# Mutations in an antibody Fv directed at a YhbY family protein

The target was a YhbY family RNA-binding protein from Verrucomicrobiota.

Target sequence: MNDTNSHAPESGSPPRGAWLRRLKGRAQLLEPVLKVGKAGLSPELLAALDEALAQHELVKVRFEHFKERERRKQLAAEMAARTGSHLIQQVGHVAVLFRARPADPQPPGH

Starting Fv, with heavy (HC) and light (LC) chains each numbered sequentially: VH: QVQLVQSGAEVKKPGASVKVSCKASGYTFTSAEIHWVRQAPGQGLEWMGYIDPLFGVTKYNEKFRGKATMTSDTSASTAYMELSSLRSDDTAVYYCARYRLVSGFSIYWGQGTTVTVSS VL: DIVMTQSPSTLSASVGDRVTITCKASQDIDELLAWYQQKPGKAPKLLISDASTLQSGVPSRFSGSGSGTEFTLTISSLQPDDFATYFCQQLYSEPLTFGQGTKLEIK

Predicted starting complex, target first:
Amino acid sequence: MNDTNSHAPESGSPPRGAWLRRLKGRAQLLEPVLKVGKAGLSPELLAALDEALAQHELVKVRFEHFKERERRKQLAAEMAARTGSHLIQQVGHVAVLFRARPADPQPPGH
Amino acid sequence: QVQLVQSGAEVKKPGASVKVSCKASGYTFTSAEIHWVRQAPGQGLEWMGYIDPLFGVTKYNEKFRGKATMTSDTSASTAYMELSSLRSDDTAVYYCARYRLVSGFSIYWGQGTTVTVSS
Amino acid sequence: DIVMTQSPSTLSASVGDRVTITCKASQDIDELLAWYQQKPGKAPKLLISDASTLQSGVPSRFSGSGSGTEFTLTISSLQPDDFATYFCQQLYSEPLTFGQGTKLEIK
Repeated sequence: MNDTNSHAPESGSPPRGAWLRRLKGRAQLLEPVLKVGKAGLSPELLAALDEALAQHELVKVRFEHFKERERRKQLAAEMAARTGSHLIQQVGHVAVLFRARPADPQPPGH
Repeated sequence: QVQLVQSGAEVKKPGASVKVSCKASGYTFTSAEIHWVRQAPGQGLEWMGYIDPLFGVTKYNEKFRGKATMTSDTSASTAYMELSSLRSDDTAVYYCARYRLVSGFSIYWGQGTTVTVSS
Repeated sequence: DIVMTQSPSTLSASVGDRVTITCKASQDIDELLAWYQQKPGKAPKLLISDASTLQSGVPSRFSGSGSGTEFTLTISSLQPDDFATYFCQQLYSEPLTFGQGTKLEIK
């Protein structure tokens, strides 16, 4: 639920509206830091994706081996499901995944 | 709480190099980018680039490519910026800043490191 | 590179005045703009993110507005503590450029 003017949710709500637009804008600046090779969604890849999402929330992944668009769509959806993340964007061989993390603790009075 | 503590002031001669450190605490070091910003005397702020400590990814403002080198040491929770082939117009205050640009948006700054280059 | 142009470069005002500082981007940057306050000898302090989101601990007399190419920072009732230089920064496209700054002087 939105509790500020920022539209950034405090919980794991799916991104929508202005928040989704902001996430897509931020994604333009990301490097693809994980690669999906011939083995597909290996345990190692999914563990790395989970760690990356826990630390950075927004992660860009590149498909290196899957030329069929429909197969890449299936794999991207499966990555999202298996990491509890949301697929924000998919263009060509790149997919962007989002999973919110808890906000930094802040002491009273900054 | 998030805190960035930078190394102390440096006085250098032209042609030398300097390595500024930025020690982070109060958060997981690999969870946010460290950006570097310079401010020449009496001038505005100039974005130099960043490092992502989790992936070792760096991005540079092209103006500083070849001049600045950004690295990090995750075991020490410390980011570094090295300036090479110093010239007098490299005299400035250099800031590190921790940028969190997604949920929980926040930007925290180090205290700055003055680098003075004079013959 | 996206050029961020602030106006005015220097602004003199009295305690209690309403002050407005403008930042113009050379291209559309959506709402991806931050405002900072910097006092002499200190690091910048984030005031506003995403053009209008007031940061925790920042007095409510500060507000921001705008989208696209034109943005404003407003101080509704100027206080002595607000004497500082103010910068905008676009966070849309690298390099993440700053405006040249606006020095706010209090009479």

All structures and binding outcomes described here were predicted by computation, and none was measured in an assay.

## Contacts along the target's helices

Candidate 1 combined HC p.Thr28Asp, p.Leu54Ile and p.Ser103Thr. In the starting design, the first baseline, HC Thr28 grazed target Gln55, and HC Leu54 lay against target Gln55 and His56. HC Ser103 touched target Trp19 and hydrogen-bonded to target Glu57. Predicted affinity decreased, and the baseline stayed. No reliable complex emerged, so the loss could not be traced to any one mutation.

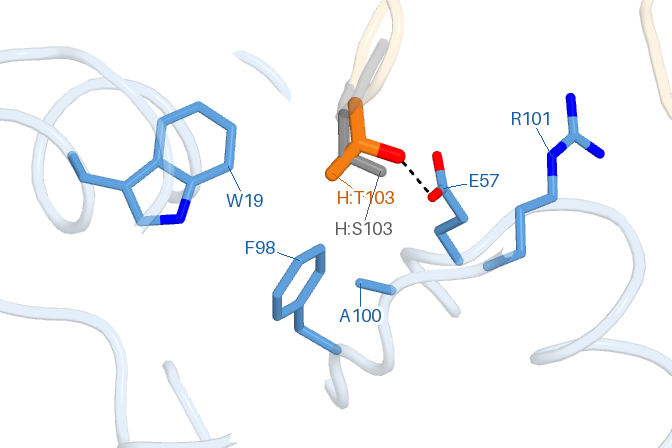
HC p.Ser103Thr beside target Trp19, Glu57 and Phe98, with the old side chain gray, the new one orange and target residues blue. Each close-up shows one of several predicted models, with close polar atoms joined by dashes; the text goes by what most predictions agree on, which may be fewer bonds.

Candidate 2, LC p.Asp50Tyr, replaced an aspartate that rested on target Arg22 and formed a salt bridge with it. It underperformed badly in silico. Its binding geometry was uncertain, but a bulky, neutral ring was probably a poor substitute for a carboxylate beside arginine.

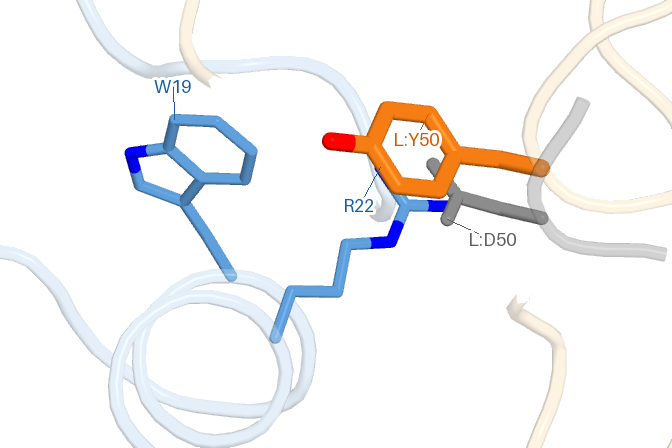
LC p.Asp50Tyr with target Trp19 and Arg22.

Candidate 3, HC p.Asp52His, altered a hydrogen-bond partner of target His56. The mutation was predicted to diminish binding. The Fv could not be placed with confidence, although histidine may have been unable to reproduce the bond made by the short, acidic side chain.

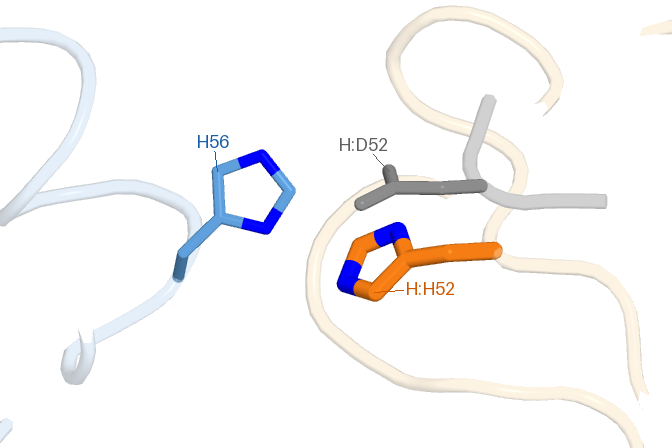
HC p.Asp52His with target His56.

Candidate 4 carried HC p.Tyr50Leu, p.Phe55Ile and p.Arg100Glu. HC Tyr50 had brushed target Leu29, while HC Phe55 covered target Val33, Ala52 and His56. HC Arg100 had formed salt bridges with target Glu57 and Asp104, and also contacted target Arg101 and Pro102. Predicted affinity decreased sharply. No dependable structure resulted. Reversing a charge near these acids and removing an aromatic ring were both plausible costs.

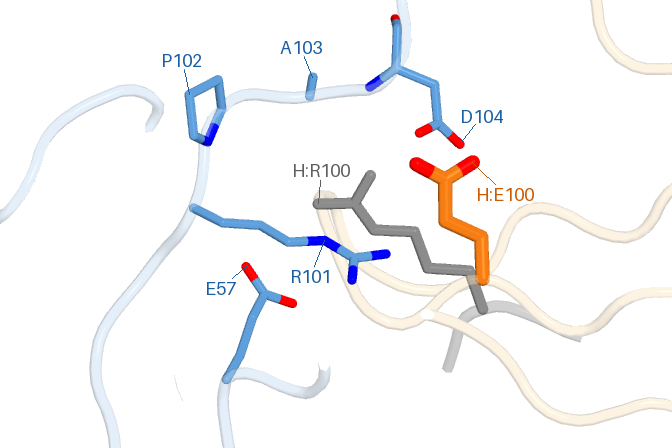
HC p.Arg100Glu, overlaid on the baseline pose, with target Glu57, Arg101 and Asp104.

## Across the HC loops

Candidate 5, HC p.Gly104Asp, added a side chain at a CDR-H3 position that had no persistent target contact. Predicted affinity increased greatly, and this became the baseline. The contacts did not explain the gain: the new aspartate sat near the like-charged target Asp104, HC Arg100 lost its salt bridge to target Glu57, and HC Ser31 lost a backbone hydrogen bond to target Arg101. Replacing a flexible glycine may have steadied the loop.

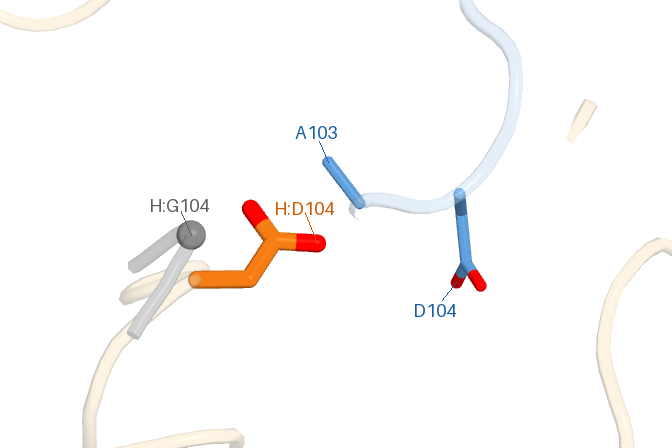
HC p.Gly104Asp with target Ala103 and Asp104.

Candidate 6, HC p.Ala32Tyr, enlarged a residue that only just reached target His56. It underperformed by a wide margin in silico. No trustworthy pose was found, and the likeliest inference was that the site lacked room for a ring.

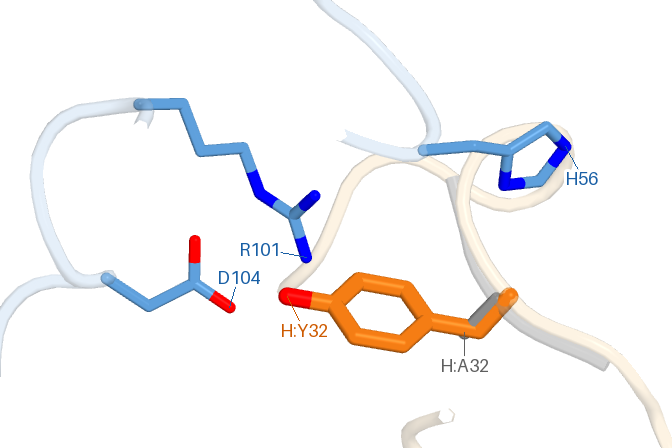
HC p.Ala32Tyr, overlaid on the baseline pose, with target His56, Arg101 and Asp104.

Candidate 7, HC p.Val57Lys, replaced a valine in light contact with target Glu31 and Val33. It was predicted to diminish binding substantially. The lysine merely grazed target Pro32 and formed no salt bridge with target Glu31, while LC Glu94 lost contact with target Leu29. A compact, nonpolar side chain apparently suited this spot better, despite the nearby acid.

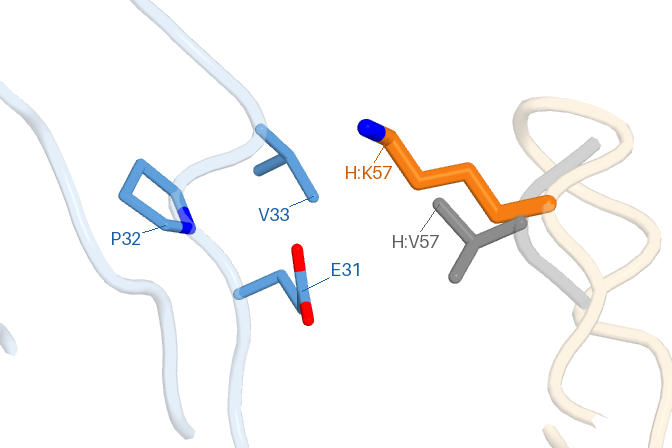
HC p.Val57Lys with target Glu31, Pro32 and Val33.

Candidate 8, HC p.Thr30Tyr, changed a threonine that hydrogen-bonded to target Gln55. A large decrease in predicted affinity followed. The modelled complex was unreliable, but tyrosine probably held its hydroxyl too far out to preserve the bond.

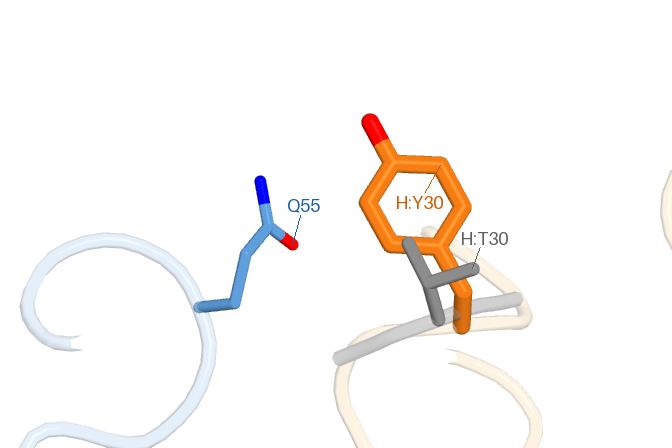
HC p.Thr30Tyr with target Gln55.

Candidate 9 joined HC p.Asp52His, p.Lys59Asp and p.Arg100Asn. HC Asp52 had hydrogen-bonded to target His56, and HC Lys59 and Arg100 had formed salt bridges with target Glu31 and Asp104, respectively. The combination underperformed severely in silico and gave no convincing pose. The histidine had already been unfavorable alone, and removing both positive charges plausibly added to the cost.

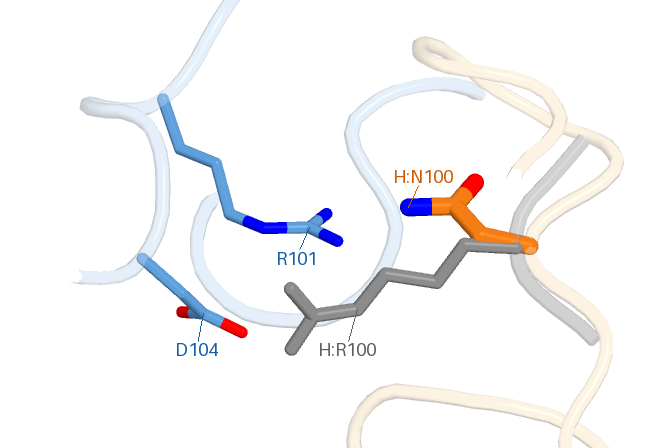
HC p.Arg100Asn, overlaid on the baseline pose, with target Arg101 and Asp104.

Candidate 10 combined HC p.Ser31Asn and p.Asp52Leu with LC p.Asp50Glu. HC Ser31 had made a backbone hydrogen bond to target Gln55, HC Asp52 had bonded to target His56, and LC Asp50 had paired with target Arg22 and Arg26. Predicted affinity decreased steeply, and the geometry was unresolved. Leucine could offer no side-chain hydrogen bond, and glutamate may have overreached the arginines, but the effects could not be separated.

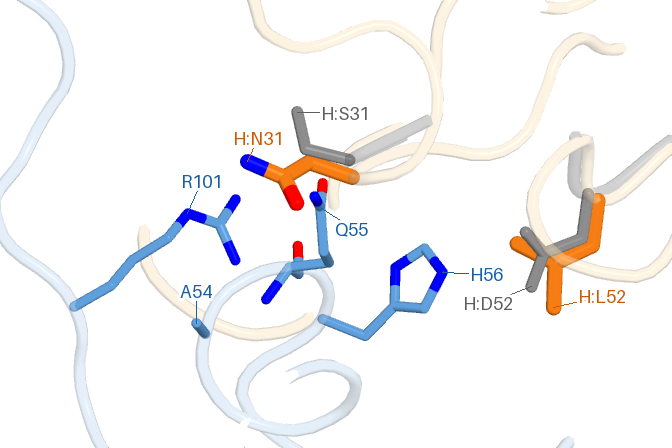
HC p.Ser31Asn and p.Asp52Leu, overlaid on the baseline pose, with target Gln55, His56 and Arg101.

## CDR-L1 and the tip of CDR-H3

Candidate 11 carried HC p.Leu54Phe and p.Ser103Thr with LC p.Leu32Asp. HC Leu54 had rested on target Gln55 and His56, HC Ser103 had bonded to target Glu57, and LC Leu32 had touched target Gly25. This set underperformed in silico, although each new residue gained contacts. The phenylalanine reached target Glu51 and Ala52, the threonine met target Trp19 and Phe98, and the aspartate paired with target Arg26. Elsewhere, LC Tyr92 stopped packing against target Gln28. That loss, or the cost of stripping water from the new charge, may have outweighed the additions.

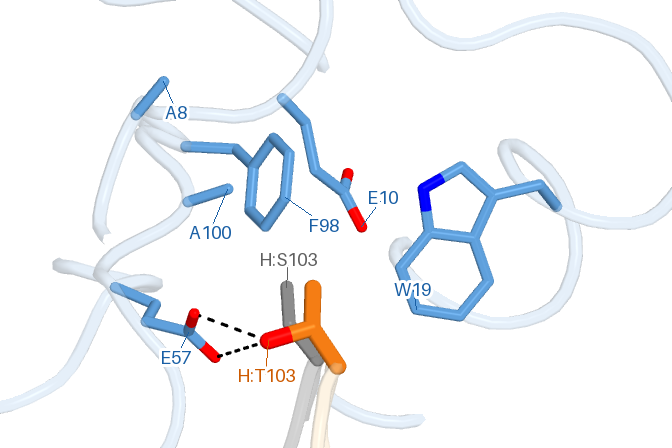
HC p.Ser103Thr with target Trp19, Glu57 and Phe98.

Candidate 12, LC p.Leu32Tyr, changed only the leucine lying on target Gly25. Predicted affinity decreased. The tyrosine lay on the same glycine and gained no other partner, so the contacts gave no clear reason.

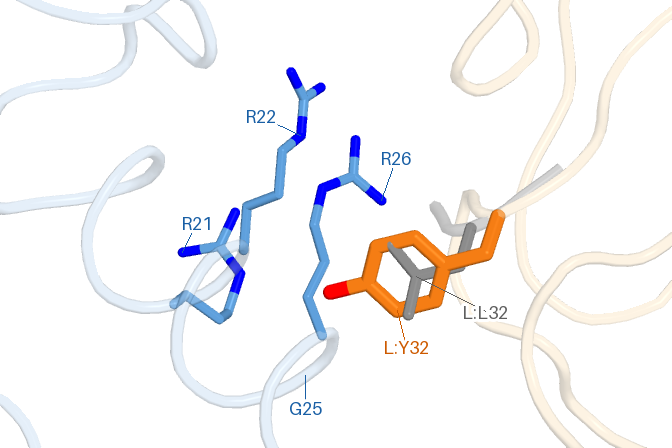
LC p.Leu32Tyr with target Arg22, Gly25 and Arg26.

Candidate 13, HC p.Ser103Arg, replaced the serine that held target Glu57 through backbone and side-chain hydrogen bonds. The mutation was predicted to diminish binding greatly. Arginine formed a salt bridge with that glutamate and reached target Ala8, Trp19 and Arg101, but the original bonds disappeared. Among other shifts, HC Phe55 left target His56 and HC Arg100 lost its salt bridge to target Asp104. The long side chain probably forced its surroundings to rearrange.

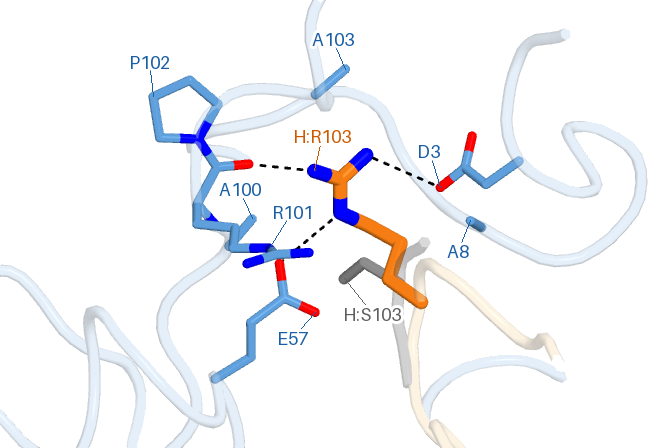
HC p.Ser103Arg with target Ala8, Glu57 and Arg101.

Candidate 14, LC p.Leu32Phe, again altered the leucine over target Gly25. It outperformed the baseline in silico and took its place. The ring spread across target Arg22, Gly25 and Arg26, although HC Leu101 no longer packed against target Arg26. Glycine leaves an open patch on a helix, which a flat ring could cover while touching the flanking arginines. By inference, tyrosine's extra hydroxyl had hindered that fit.

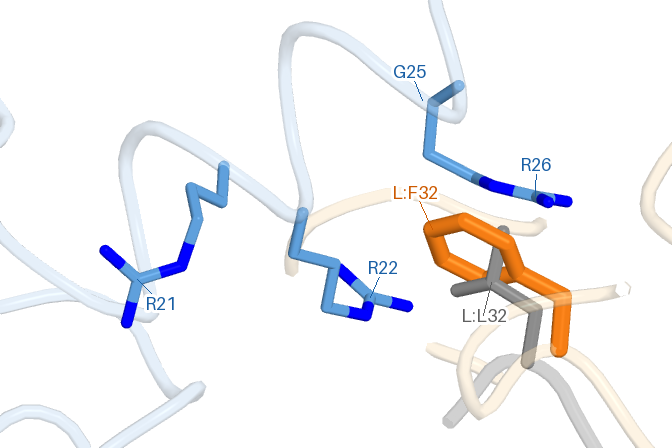
LC p.Leu32Phe with target Arg22, Gly25 and Arg26.

Candidate 15 isolated HC p.Ser103Thr, at the serine bonded to target Glu57. Predicted affinity was essentially unchanged, and the baseline kept serine. Threonine preserved the same hydrogen bonds, suggesting that its added methyl group was tolerated but contributed little alone.

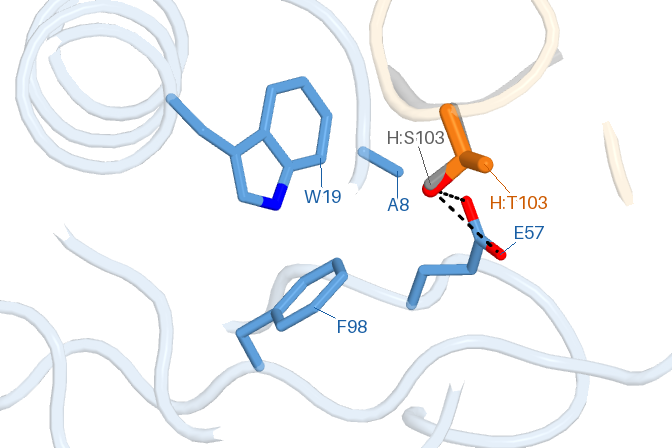
HC p.Ser103Thr with target Ala8, Trp19, Glu57 and Phe98.

## Around target Leu29, His56 and Glu57

Candidate 16 brought together HC p.Glu33Tyr and p.Ser103Thr with LC p.Glu94Leu. HC Glu33 had lacked a stable target contact, HC Ser103 had bonded to target Glu57, and LC Glu94 had leaned on target Leu29. The combination was predicted to boost binding and became the baseline.

The tyrosine packed against target Leu30 and His56, the leucine stayed on target Leu29, and the threonine kept its bonds while touching target Trp19 and Phe98. HC Tyr50 gained hydrogen bonds to the target backbone at Leu29 and Glu31, whereas contacts from HC Thr30 and Phe55 to target His56 were among those lost. Exchanging acids for more hydrophobic residues beside the target's leucines plausibly helped, though no single mutation could be credited.

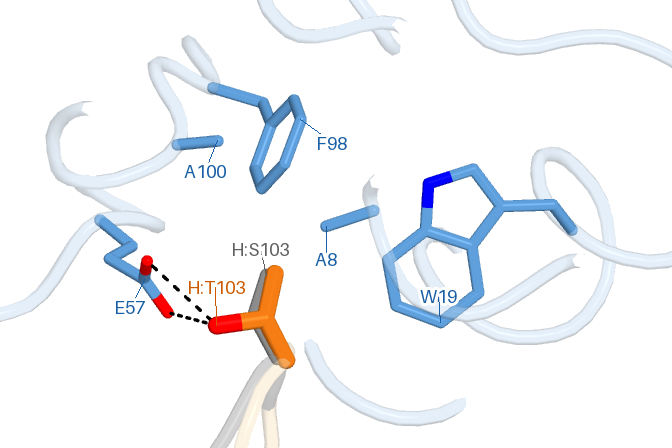
HC p.Ser103Thr with target Trp19, Glu57, Phe98 and Ala100.

Candidate 17, HC p.Val102His, replaced a valine nestled against target Glu57, Leu58 and Phe98. Predicted affinity decreased. Histidine retained only the glutamate contact, and HC Thr103 stopped packing against that residue. The larger, polar ring seemed a poor match for the hydrophobic patch.

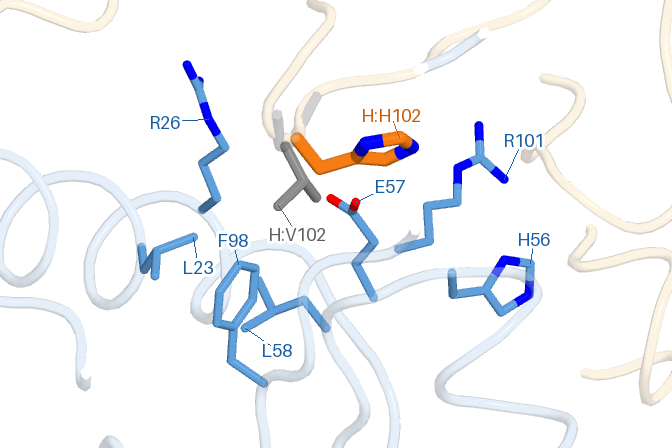
HC p.Val102His with target Glu57, Leu58 and Phe98.

Candidate 18 combined HC p.Thr30Gln, p.Tyr33Ser and p.Tyr50Arg. HC Thr30 had bonded to target Gln55, HC Tyr33 had covered target Leu30 and His56, and HC Tyr50 had bonded to the backbone of target Leu29 and Glu31. The candidate underperformed in silico. Glutamine touched target Gln55 but traded that hydrogen bond for a backbone one to target His56. Serine scarcely reached the same histidine, and arginine kept only the bond to target Leu29. Reduced aromatic packing and altered hydrogen bonding may both have contributed.

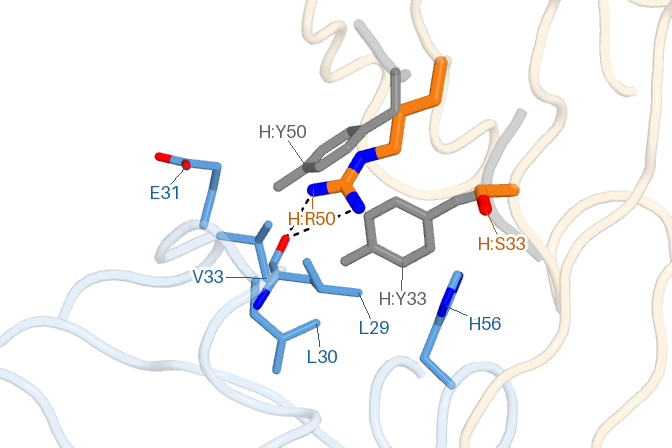
HC p.Tyr50Arg and p.Tyr33Ser with target Leu29, Leu30, Glu31 and His56.

## The interface as a whole

The best design was candidate 16, which far outperformed the starting Fv in silico. It carried HC p.Glu33Tyr, p.Ser103Thr and p.Gly104Asp, together with LC p.Leu32Phe and p.Glu94Leu.

Final sequence: VH: QVQLVQSGAEVKKPGASVKVSCKASGYTFTSAYIHWVRQAPGQGLEWMGYIDPLFGVTKYNEKFRGKATMTSDTSASTAYMELSSLRSDDTAVYYCARYRLVTDFSIYWGQGTTVTVSS VL: DIVMTQSPSTLSASVGDRVTITCKASQDIDEFLAWYQQKPGKAPKLLISDASTLQSGVPSRFSGSGSGTEFTLTISSLQPDDFATYFCQQLYSLPLTFGQGTKLEIK

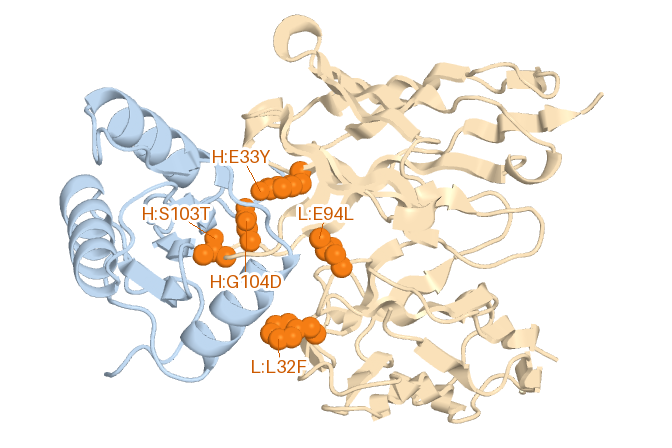
The final complex, with the target pale blue, the Fv pale orange and side chains that differ from the start shown as orange spheres.

Along the target's basic helix, the predictions favored LC Asp50 paired with target Arg22 and Arg26, and LC Phe32 over target Gly25. In CDR-H3, they favored a compact hydrophobic residue at HC 102 against target Leu58 and Phe98, and a small hydroxyl-bearing residue at HC 103 for target Glu57. Aspartate was strongly preferred to glycine at HC 104. It paired with target Arg101 in the final model, although its benefit had appeared without that bridge.

Around target Gln55 and His56, the predictions favored short hydrogen-bonding residues at HC 30 and 52, with alanine at HC 32. Other preferences rested on modelled contacts and combined mutations: nonpolar or aromatic packing from HC Tyr33, Leu54 and Phe55 and LC Leu94, bonds from HC Tyr50 to the target backbone, and HC Lys59 opposite target Glu31.

The predictions argued against tyrosine at HC 30, HC 32, LC 32 or LC 50, histidine at HC 52 or 102, and long basic side chains at HC 57 or 103. A new salt bridge or a wider spread of contacts did not by itself increase predicted affinity.